Scientist: The target is an SGNH/GDSL hydrolase family protein from an unclassified Roseburia: MVYKIYNRGVSGLNTDEFLENIDTLLLDLEPSKIFINIGTNDITKERFGDQWMLHLMDNICRIMEIIKFRIPDVEIFIRGFYPANLHLPWQTEQSIQWMKLRTPENLILCNHRLKEIAEKYGCRYLDCNEALVDEHGEQKSEYAIDGVHMYANGYLNVFKSLKPYL

The starting design is a minibinder of 75 residues: SVEELLEAAIAEMFERQEAFIRRLEASGRLSPHEPSATLMIVFVEPDDSDEESVELTVDEDLDNGTFDGEIELRR

The predicted pose of the binder on its target:
Amino acid sequence: MVYKIYNRGVSGLNTDEFLENIDTLLLDLEPSKIFINIGTNDITKERFGDQWMLHLMDNICRIMEIIKFRIPDVEIFIRGFYPANLHLPWQTEQSIQWMKLRTPENLILCNHRLKEIAEKYGCRYLDCNEALVDEHGEQKSEYAIDGVHMYANGYLNVFKSLKPYL
Amino acid sequence: SVEELLEAAIAEMFERQEAFIRRLEASGRLSPHEPSATLMIVFVEPDDSDEESVELTVDEDLDNGTFDGEIELRR
Repeated sequence: MVYKIYNRGVSGLNTDEFLENIDTLLLDLEPSKIFINIGTNDITKERFGDQWMLHLMDNICRIMEIIKFRIPDVEIFIRGFYPANLHLPWQTEQSIQWMKLRTPENLILCNHRLKEIAEKYGCRYLDCNEALVDEHGEQKSEYAIDGVHMYANGYLNVFKSLKPYL
Repeated sequence: SVEELLEAAIAEMFERQEAFIRRLEASGRLSPHEPSATLMIVFVEPDDSDEESVELTVDEDLDNGTFDGEIELRR
């Protein structure tokens, strides 16, 4: 058996841009399994207004619809958003302003909505956030580069949660 | 073992991802108005193979801010 495992990253990608490029980013590979973590850049009022969560979740639903239509037998795993940290001493004021909605409460609510979407479309929901959070529900400082991105050891712990499903 | 080879390949892939993120930050290609986020998508494709192997291929594009790590696992 041959497994091709693609870790694809695009800095700053939002769900509108993912939809625009879904063929080249995802569908052209004709995958049998998809572990998808998209939408962290939709968590902002500056670009998406007060209805940012509705915009995000509507686009996630549209992504699921397109994938299921184009690859009906694909197995989809929707990944919960990673915890963020807004209280690191090396963060700039500007960085904190861009991240200000990535609170534990908002991310838990987002992840609850992602779980509901997974159920609606017959997909699975996965997160490993228990291993990534400190006592305040924020990303552990030992994993944190900037409070969003992690050092390699943080992503290695995420991958351990995916391995049983490969 | 192929499991040990896979663990090593995954570790190297994420080390390269971390280095790529740091290069984007150092080069000013990350927007201060859009915090950096890495999108991770994992695909699994079934195929038949008698041999065991693990190969890592990384494609990085600093100008477009894209990272693509591919691990090919035969078991």

Where do they meet?

Colleague: The binder's first helix lies against a target helix, with binder Phe14 touching target Ala152, Tyr155, Leu156 and Phe159. Its third strand pairs backbone to backbone with the target's Met1 to Ser11, and its first strand contacts part of that same stretch. All structures and outcomes here are a model's predictions, plausible but untested by experiment.

Scientist: The first trial is L73M, in the binder's third strand. What happens?

Colleague: It ranks about the same, so the start remains the running best. Like leucine, methionine rests against target Tyr3 and shares a backbone hydrogen bond with it. One flexible hydrophobic side chain replaces another without finding a new partner.

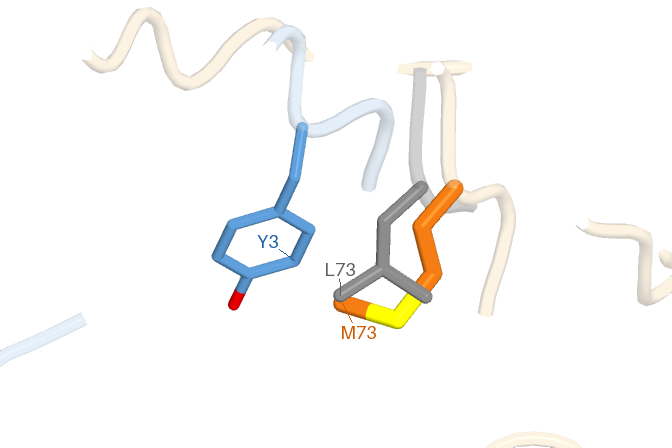
L73M beside target Tyr3, with the old side chain gray, the new one orange and the target residue blue. In every panel, a dashed line is a polar contact in that particular model; the text follows the consensus of the predictions, so the two can differ.

Scientist: And L73F, at the same position?

Colleague: Computed binding goes up, making this the running best. Phenylalanine keeps the contacts with target Tyr3 and also reaches target Ile5, so the ring may cover this hydrophobic patch more fully. Elsewhere, binder Pro32 gains contact with target Trp98.

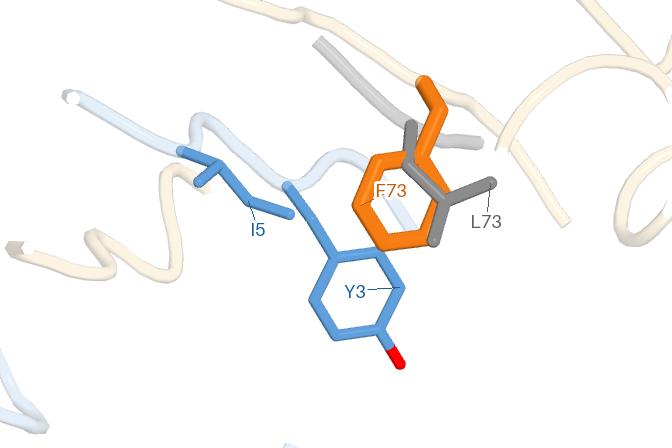
L73F with target Tyr3 and Ile5.

Scientist: What about L6I in the first helix, with G69K in the third strand?

Colleague: The pair ranks far worse and is dropped. Binder Ile6 touches target Tyr3, Ile5 and Leu166, where leucine only grazed Ile5. But Lys69 loses glycine's backbone bond to target Asn7, the binder shifts, and its Phe14 leaves target Ala152 and Leu156. A long side chain may not fit at 69, though neither edit is tested alone.

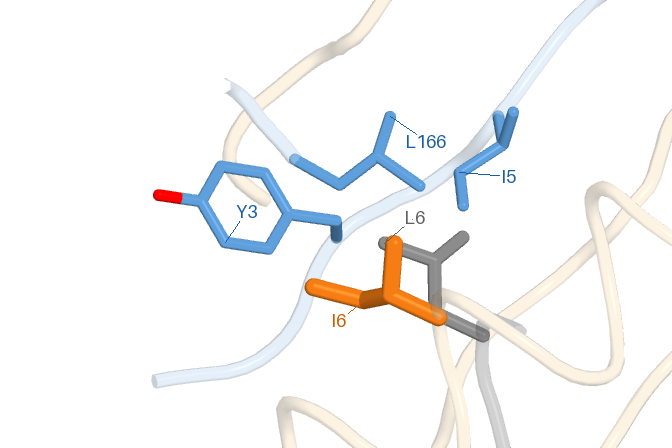
L6I with target Tyr3, Ile5 and Leu166, the old binder overlaid on the new pose.

Scientist: How do V42Q in the first strand and D47K in the following loop fare?

Colleague: Computed binding goes down, so neither is kept. Gln42 adds a hydrogen bond to the backbone of target Leu29 but loses valine's backbone pairing with target Lys4. Lys47 only brushes target Val2, which aspartate lay against, and binder Glu45 loses its backbone bond to that valine. Frayed strand pairing is a plausible cause, and either edit could be responsible.

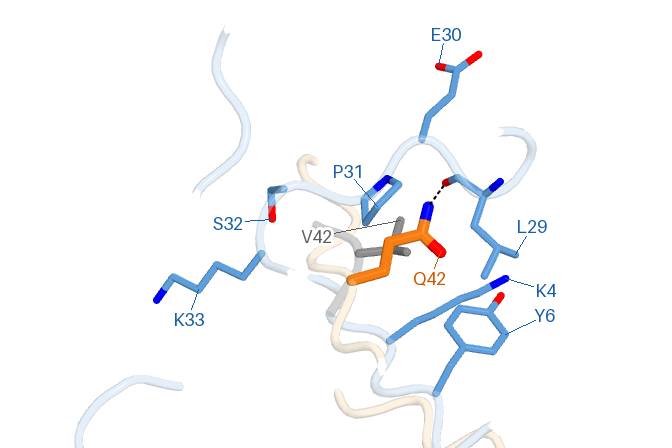
V42Q among target Lys4, Tyr6, Leu29 and Pro31.

Scientist: Take E25L in the first helix, with S36F at the start of the first strand.

Colleague: That design ranks better and becomes the running best. Ser36 bonded to the backbone of target Val10 and Leu13; Phe36 instead lies across target Gly9, Val10 and Ser11, its backbone bonding to target His149. Position 25 stays at the fringe, near target Ile145. In the binder's loop, Leu30, Ser31 and Pro32 gain contacts with target Ser11, Trp98 and Met99, respectively. The ring may help seat that loop, but the gain belongs to the pair.

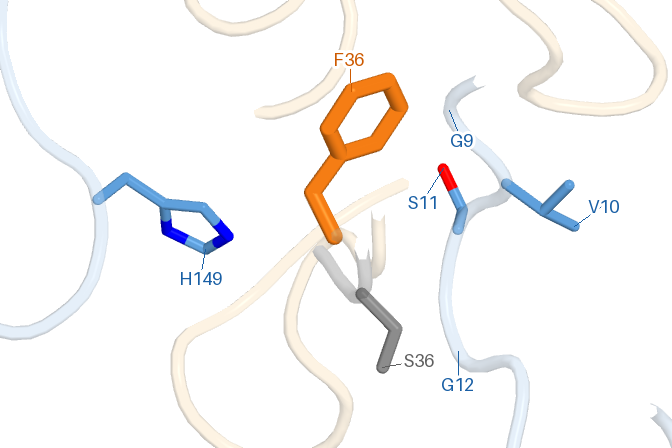
S36F with target Gly9, Val10, Ser11 and His149, the old binder overlaid on the new pose.

Scientist: What comes of H33G in that loop, plus V42L?

Colleague: Computed binding holds level, and neither is carried forward. Glycine gives up histidine's hydrogen bond to target Glu46 and contact with Trp98, while its backbone bonds to target Arg102. Position 42, now paired with target Ser32 and Lys33, keeps those bonds as leucine and trades target Phe35 for Tyr3 and Lys33. The exchanges may offset each other.

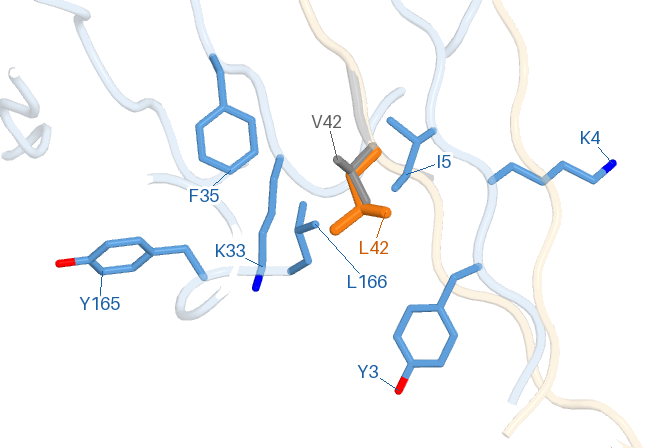
V42L with target Tyr3, Lys33, Phe35 and Leu166.

Scientist: And I41A, in the first strand?

Colleague: The ranking hardly moves, and Ile41 stays. Alanine retains the backbone bond to target Tyr6 and contact with target Pro31, but cannot reach target Leu26 or Leu29. This suggests the backbone matters more here than hydrophobic bulk.

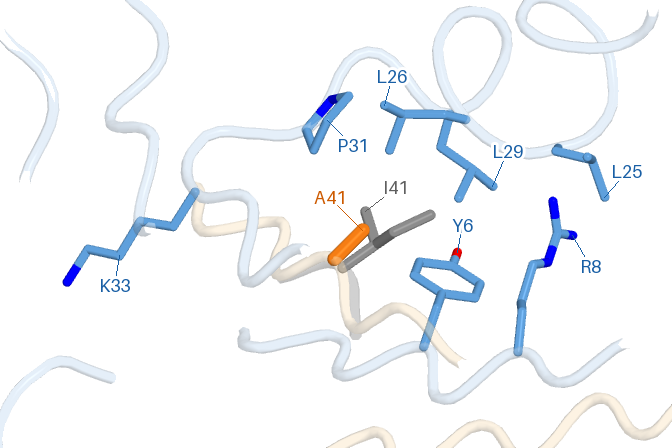
I41A with target Tyr6, Leu26, Leu29 and Pro31.

Scientist: How about E34Q in the loop, with A37S in the first strand?

Colleague: They rank about level with the running best, which stands. Position 34 only skims the target with either residue. Ser37 keeps alanine's backbone pairing with target Val10 and adds hydrogen bonds to target Asn41 and the Leu13 backbone. Such bonds may merely replace those made with water.

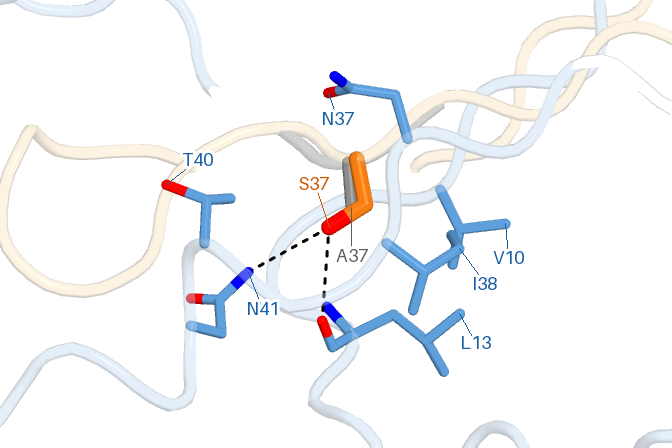
A37S with target Val10, Leu13 and Asn41.

Scientist: What do F67E and E72F do, both in the third strand?

Colleague: Computed binding goes down sharply, and both are discarded. Binder Phe67 had a backbone bond to target Gly9, and binder Glu72 lay against target Val2 and Lys4. Neither replacement holds a stable contact, and binder Met40 loses target Ile5, Asn7 and Phe35. The strand arrangement seems disrupted, though this trial cannot apportion the blame.

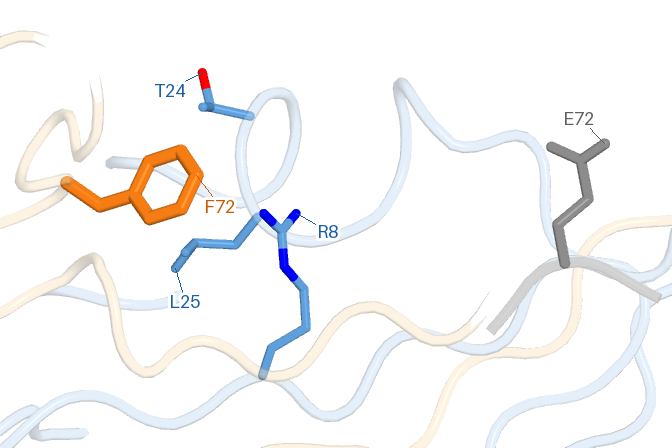
E72F with target Arg8, Thr24 and Leu25, the old binder overlaid on the new pose.

Scientist: And F43R, in the first strand?

Colleague: It ranks better and joins the running best. Phenylalanine lay against target Lys4 and Pro31. Arginine keeps the backbone pairing with Lys4, bonds to the backbone of target Leu29 and forms a salt bridge with target Glu30. A long, positive side chain probably suits this spot because an acid and a backbone carbonyl are both within reach.

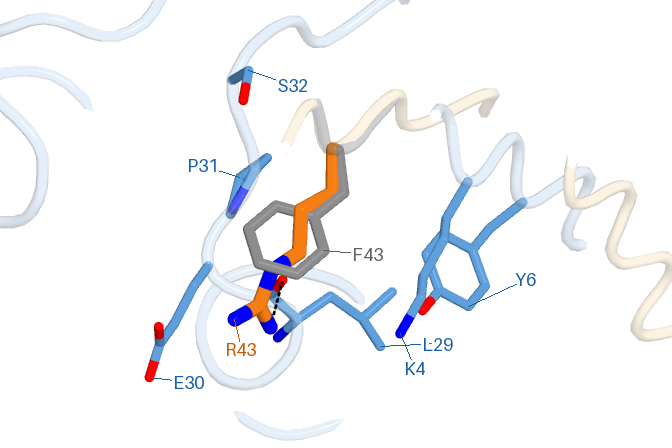
F43R with target Lys4, Leu29, Glu30 and Pro31.

Scientist: What about P35A in the loop, with E70R in the third strand?

Colleague: There is little change in rank, so neither is kept. Ala35 preserves proline's backbone bonds to target Gly12 and Asn41 but loses target Arg102 and Val148. Binder His33 picks up target Ser95, Met99 and Arg102, perhaps compensating. Arg70 leans on target Tyr6 as glutamate did, despite the reversed charge.

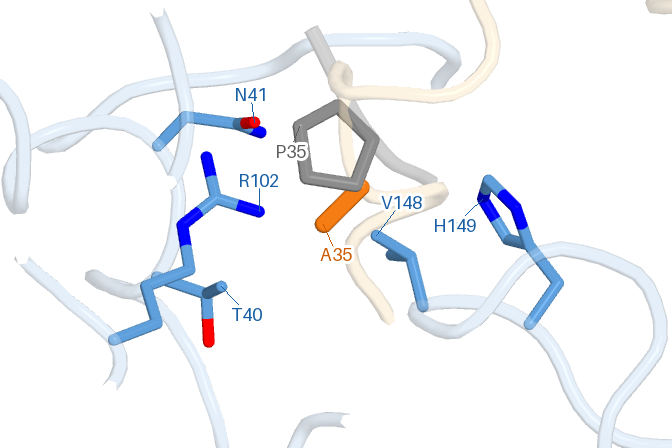
P35A with target Thr40, Asn41, Arg102 and Val148.

Scientist: How does A37D do in the first strand?

Colleague: Computed binding is essentially unchanged, and Ala37 remains. Aspartate keeps the pairing with target Val10, touches target Ile38 and Thr40, and bonds to the target backbone at Gly39 and Thr40. As with serine, the cost of taking a polar group out of water may cancel the added bonds.

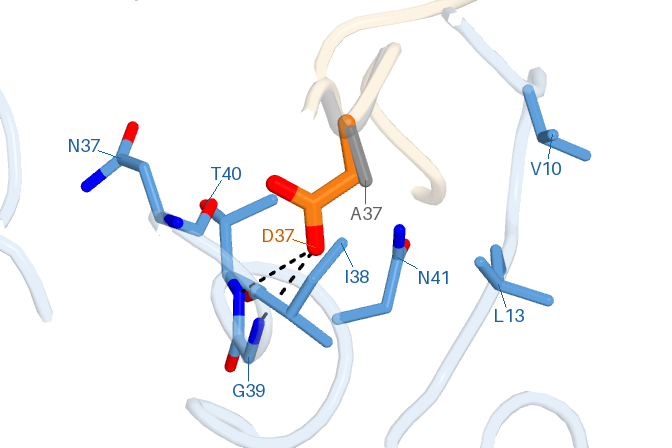
A37D with target Val10, Ile38, Gly39 and Thr40.

Scientist: What if F73L puts leucine back in the third strand?

Colleague: It ranks about the same, and the running best keeps Phe73. Leucine holds target Tyr3 but loses Ile5, and binder Glu72 loses target Lys4. The ring's earlier advantage does not show in this background, and the contacts do not explain why.

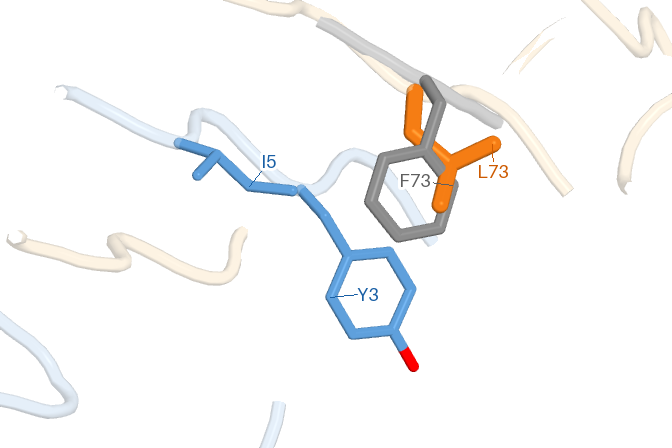
F73L with target Tyr3 and Ile5.

Scientist: And F67R, in the same strand?

Colleague: That ranks far worse, so Phe67 stays. Arginine loses the backbone bond to target Gly9 and finds no lasting partner, while binder Phe14 and Arg29 lose target Leu156 and Ser11, respectively. Since phenylalanine's contact is through its backbone, its side chain may act indirectly, holding the strand in position.

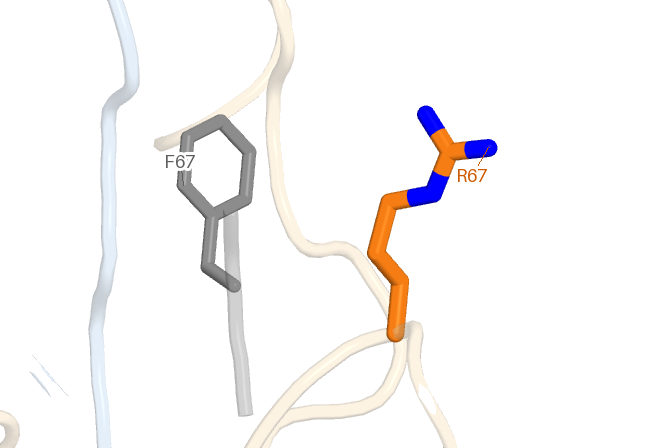
F67R, the old binder overlaid on the new pose, with no target residue near enough to draw.

Scientist: What happens when H33G and F73L come together?

Colleague: Computed binding stays about level, and the running best is unchanged. Gly33 loses the hydrogen bond to target Glu46 and only grazes target Trp98, while Leu73 again gives up target Ile5. Neither larger side chain appears essential here.

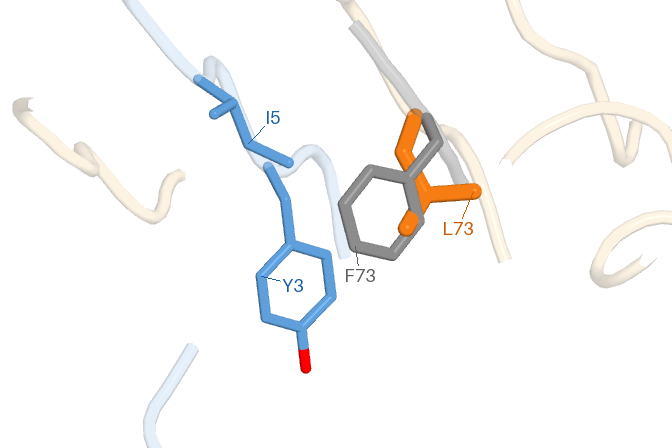
F73L beside target Tyr3 and Ile5.

Scientist: How about L30N, in the loop after the first helix?

Colleague: Computed binding goes down, and leucine is retained. It nestles against target Ser11 and His149, whereas asparagine hydrogen-bonds to both. Binder His33 also loses its bond to target Glu46, and binder Glu18 its packing against target Ala152. Nonpolar cover seems worth more here than polar bonds to the same partners.

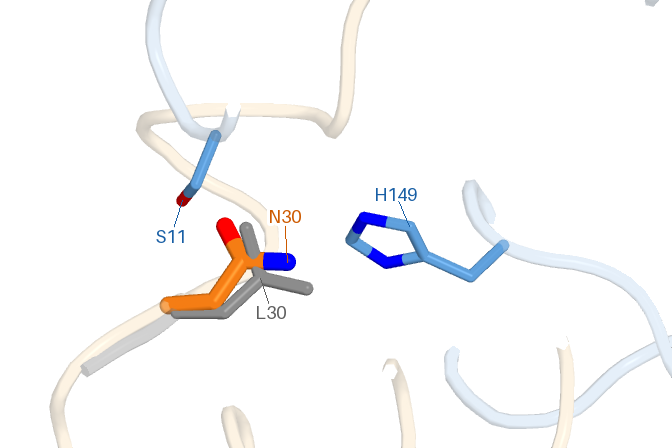
L30N with target Ser11 and His149.

Scientist: What does F67M do in the third strand?

Colleague: It ranks on a par with the running best, which keeps Phe67. Methionine preserves the backbone bond to target Gly9 that the arginine and glutamate variants lose. The position therefore seems to need hydrophobic character, though not necessarily a ring.

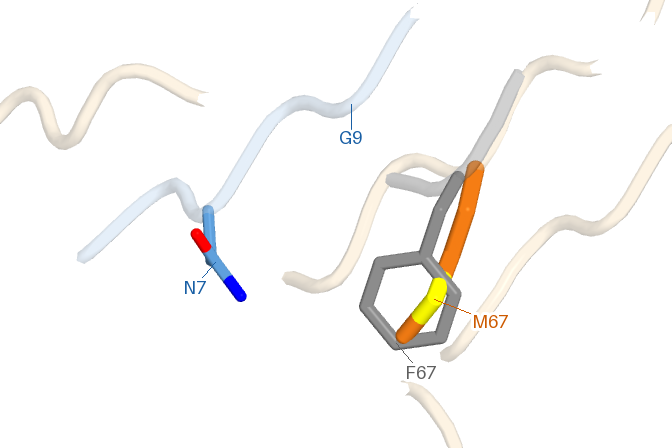
F67M with target Asn7 and Gly9.

Scientist: And E18D, in the first helix?

Colleague: The rank is much the same, so Glu18 stays. Both acids touch target Tyr151 and Ala152 and bond to the latter's backbone, so the shorter one apparently reaches far enough.

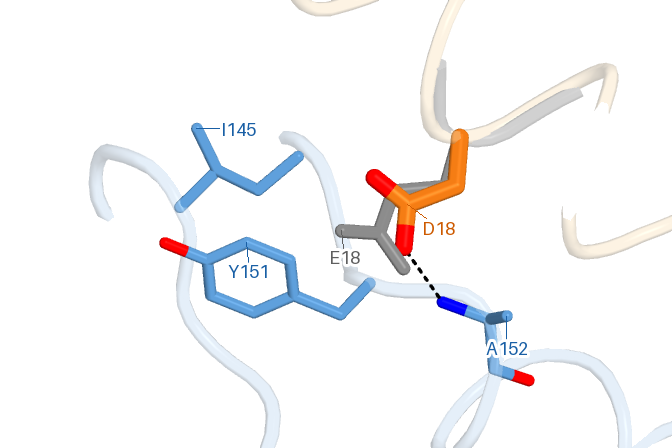
E18D with target Ile145, Tyr151 and Ala152.

Scientist: Which design is best overall?

Colleague: The one carrying L73F, E25L, S36F and F43R. It ranks far better than the start, and its interface is predicted with confidence: SVEELLEAAIAEMFERQEAFIRRLLASGRLSPHEPFATLMIVRVEPDDSDEESVELTVDEDLDNGTFDGEIEFRR

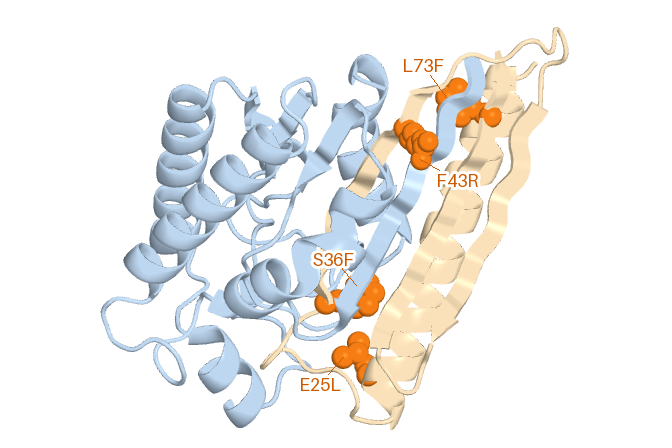
The final complex, with the target pale blue, the binder pale orange and side chains that differ from the start as orange spheres.

Scientist: So what does this target want from a binder?

Colleague: The predictions favor backbone pairing along the target's Met1 to Ser11 by the binder's first and third strands, with hydrophobic binder residues Ile10, Phe14 and Met40 gathered around target Phe159. On the binder, they favor arginine at 43 beside target Glu30, leucine at 30 against target Ser11 and His149, and phenylalanine or methionine at 67. Phe36 and Leu25 are favored as a pair, while Phe73 helps in the starting design but is interchangeable with leucine later.

Binder positions 18, 37 and 41 tolerate the edits tried, and extra hydrogen bonds at 37 bring no computed gain. The predictions disfavor a charge at 67, asparagine at 30, and combinations that loosen the strand pairing, such as L6I with G69K or V42Q with D47K.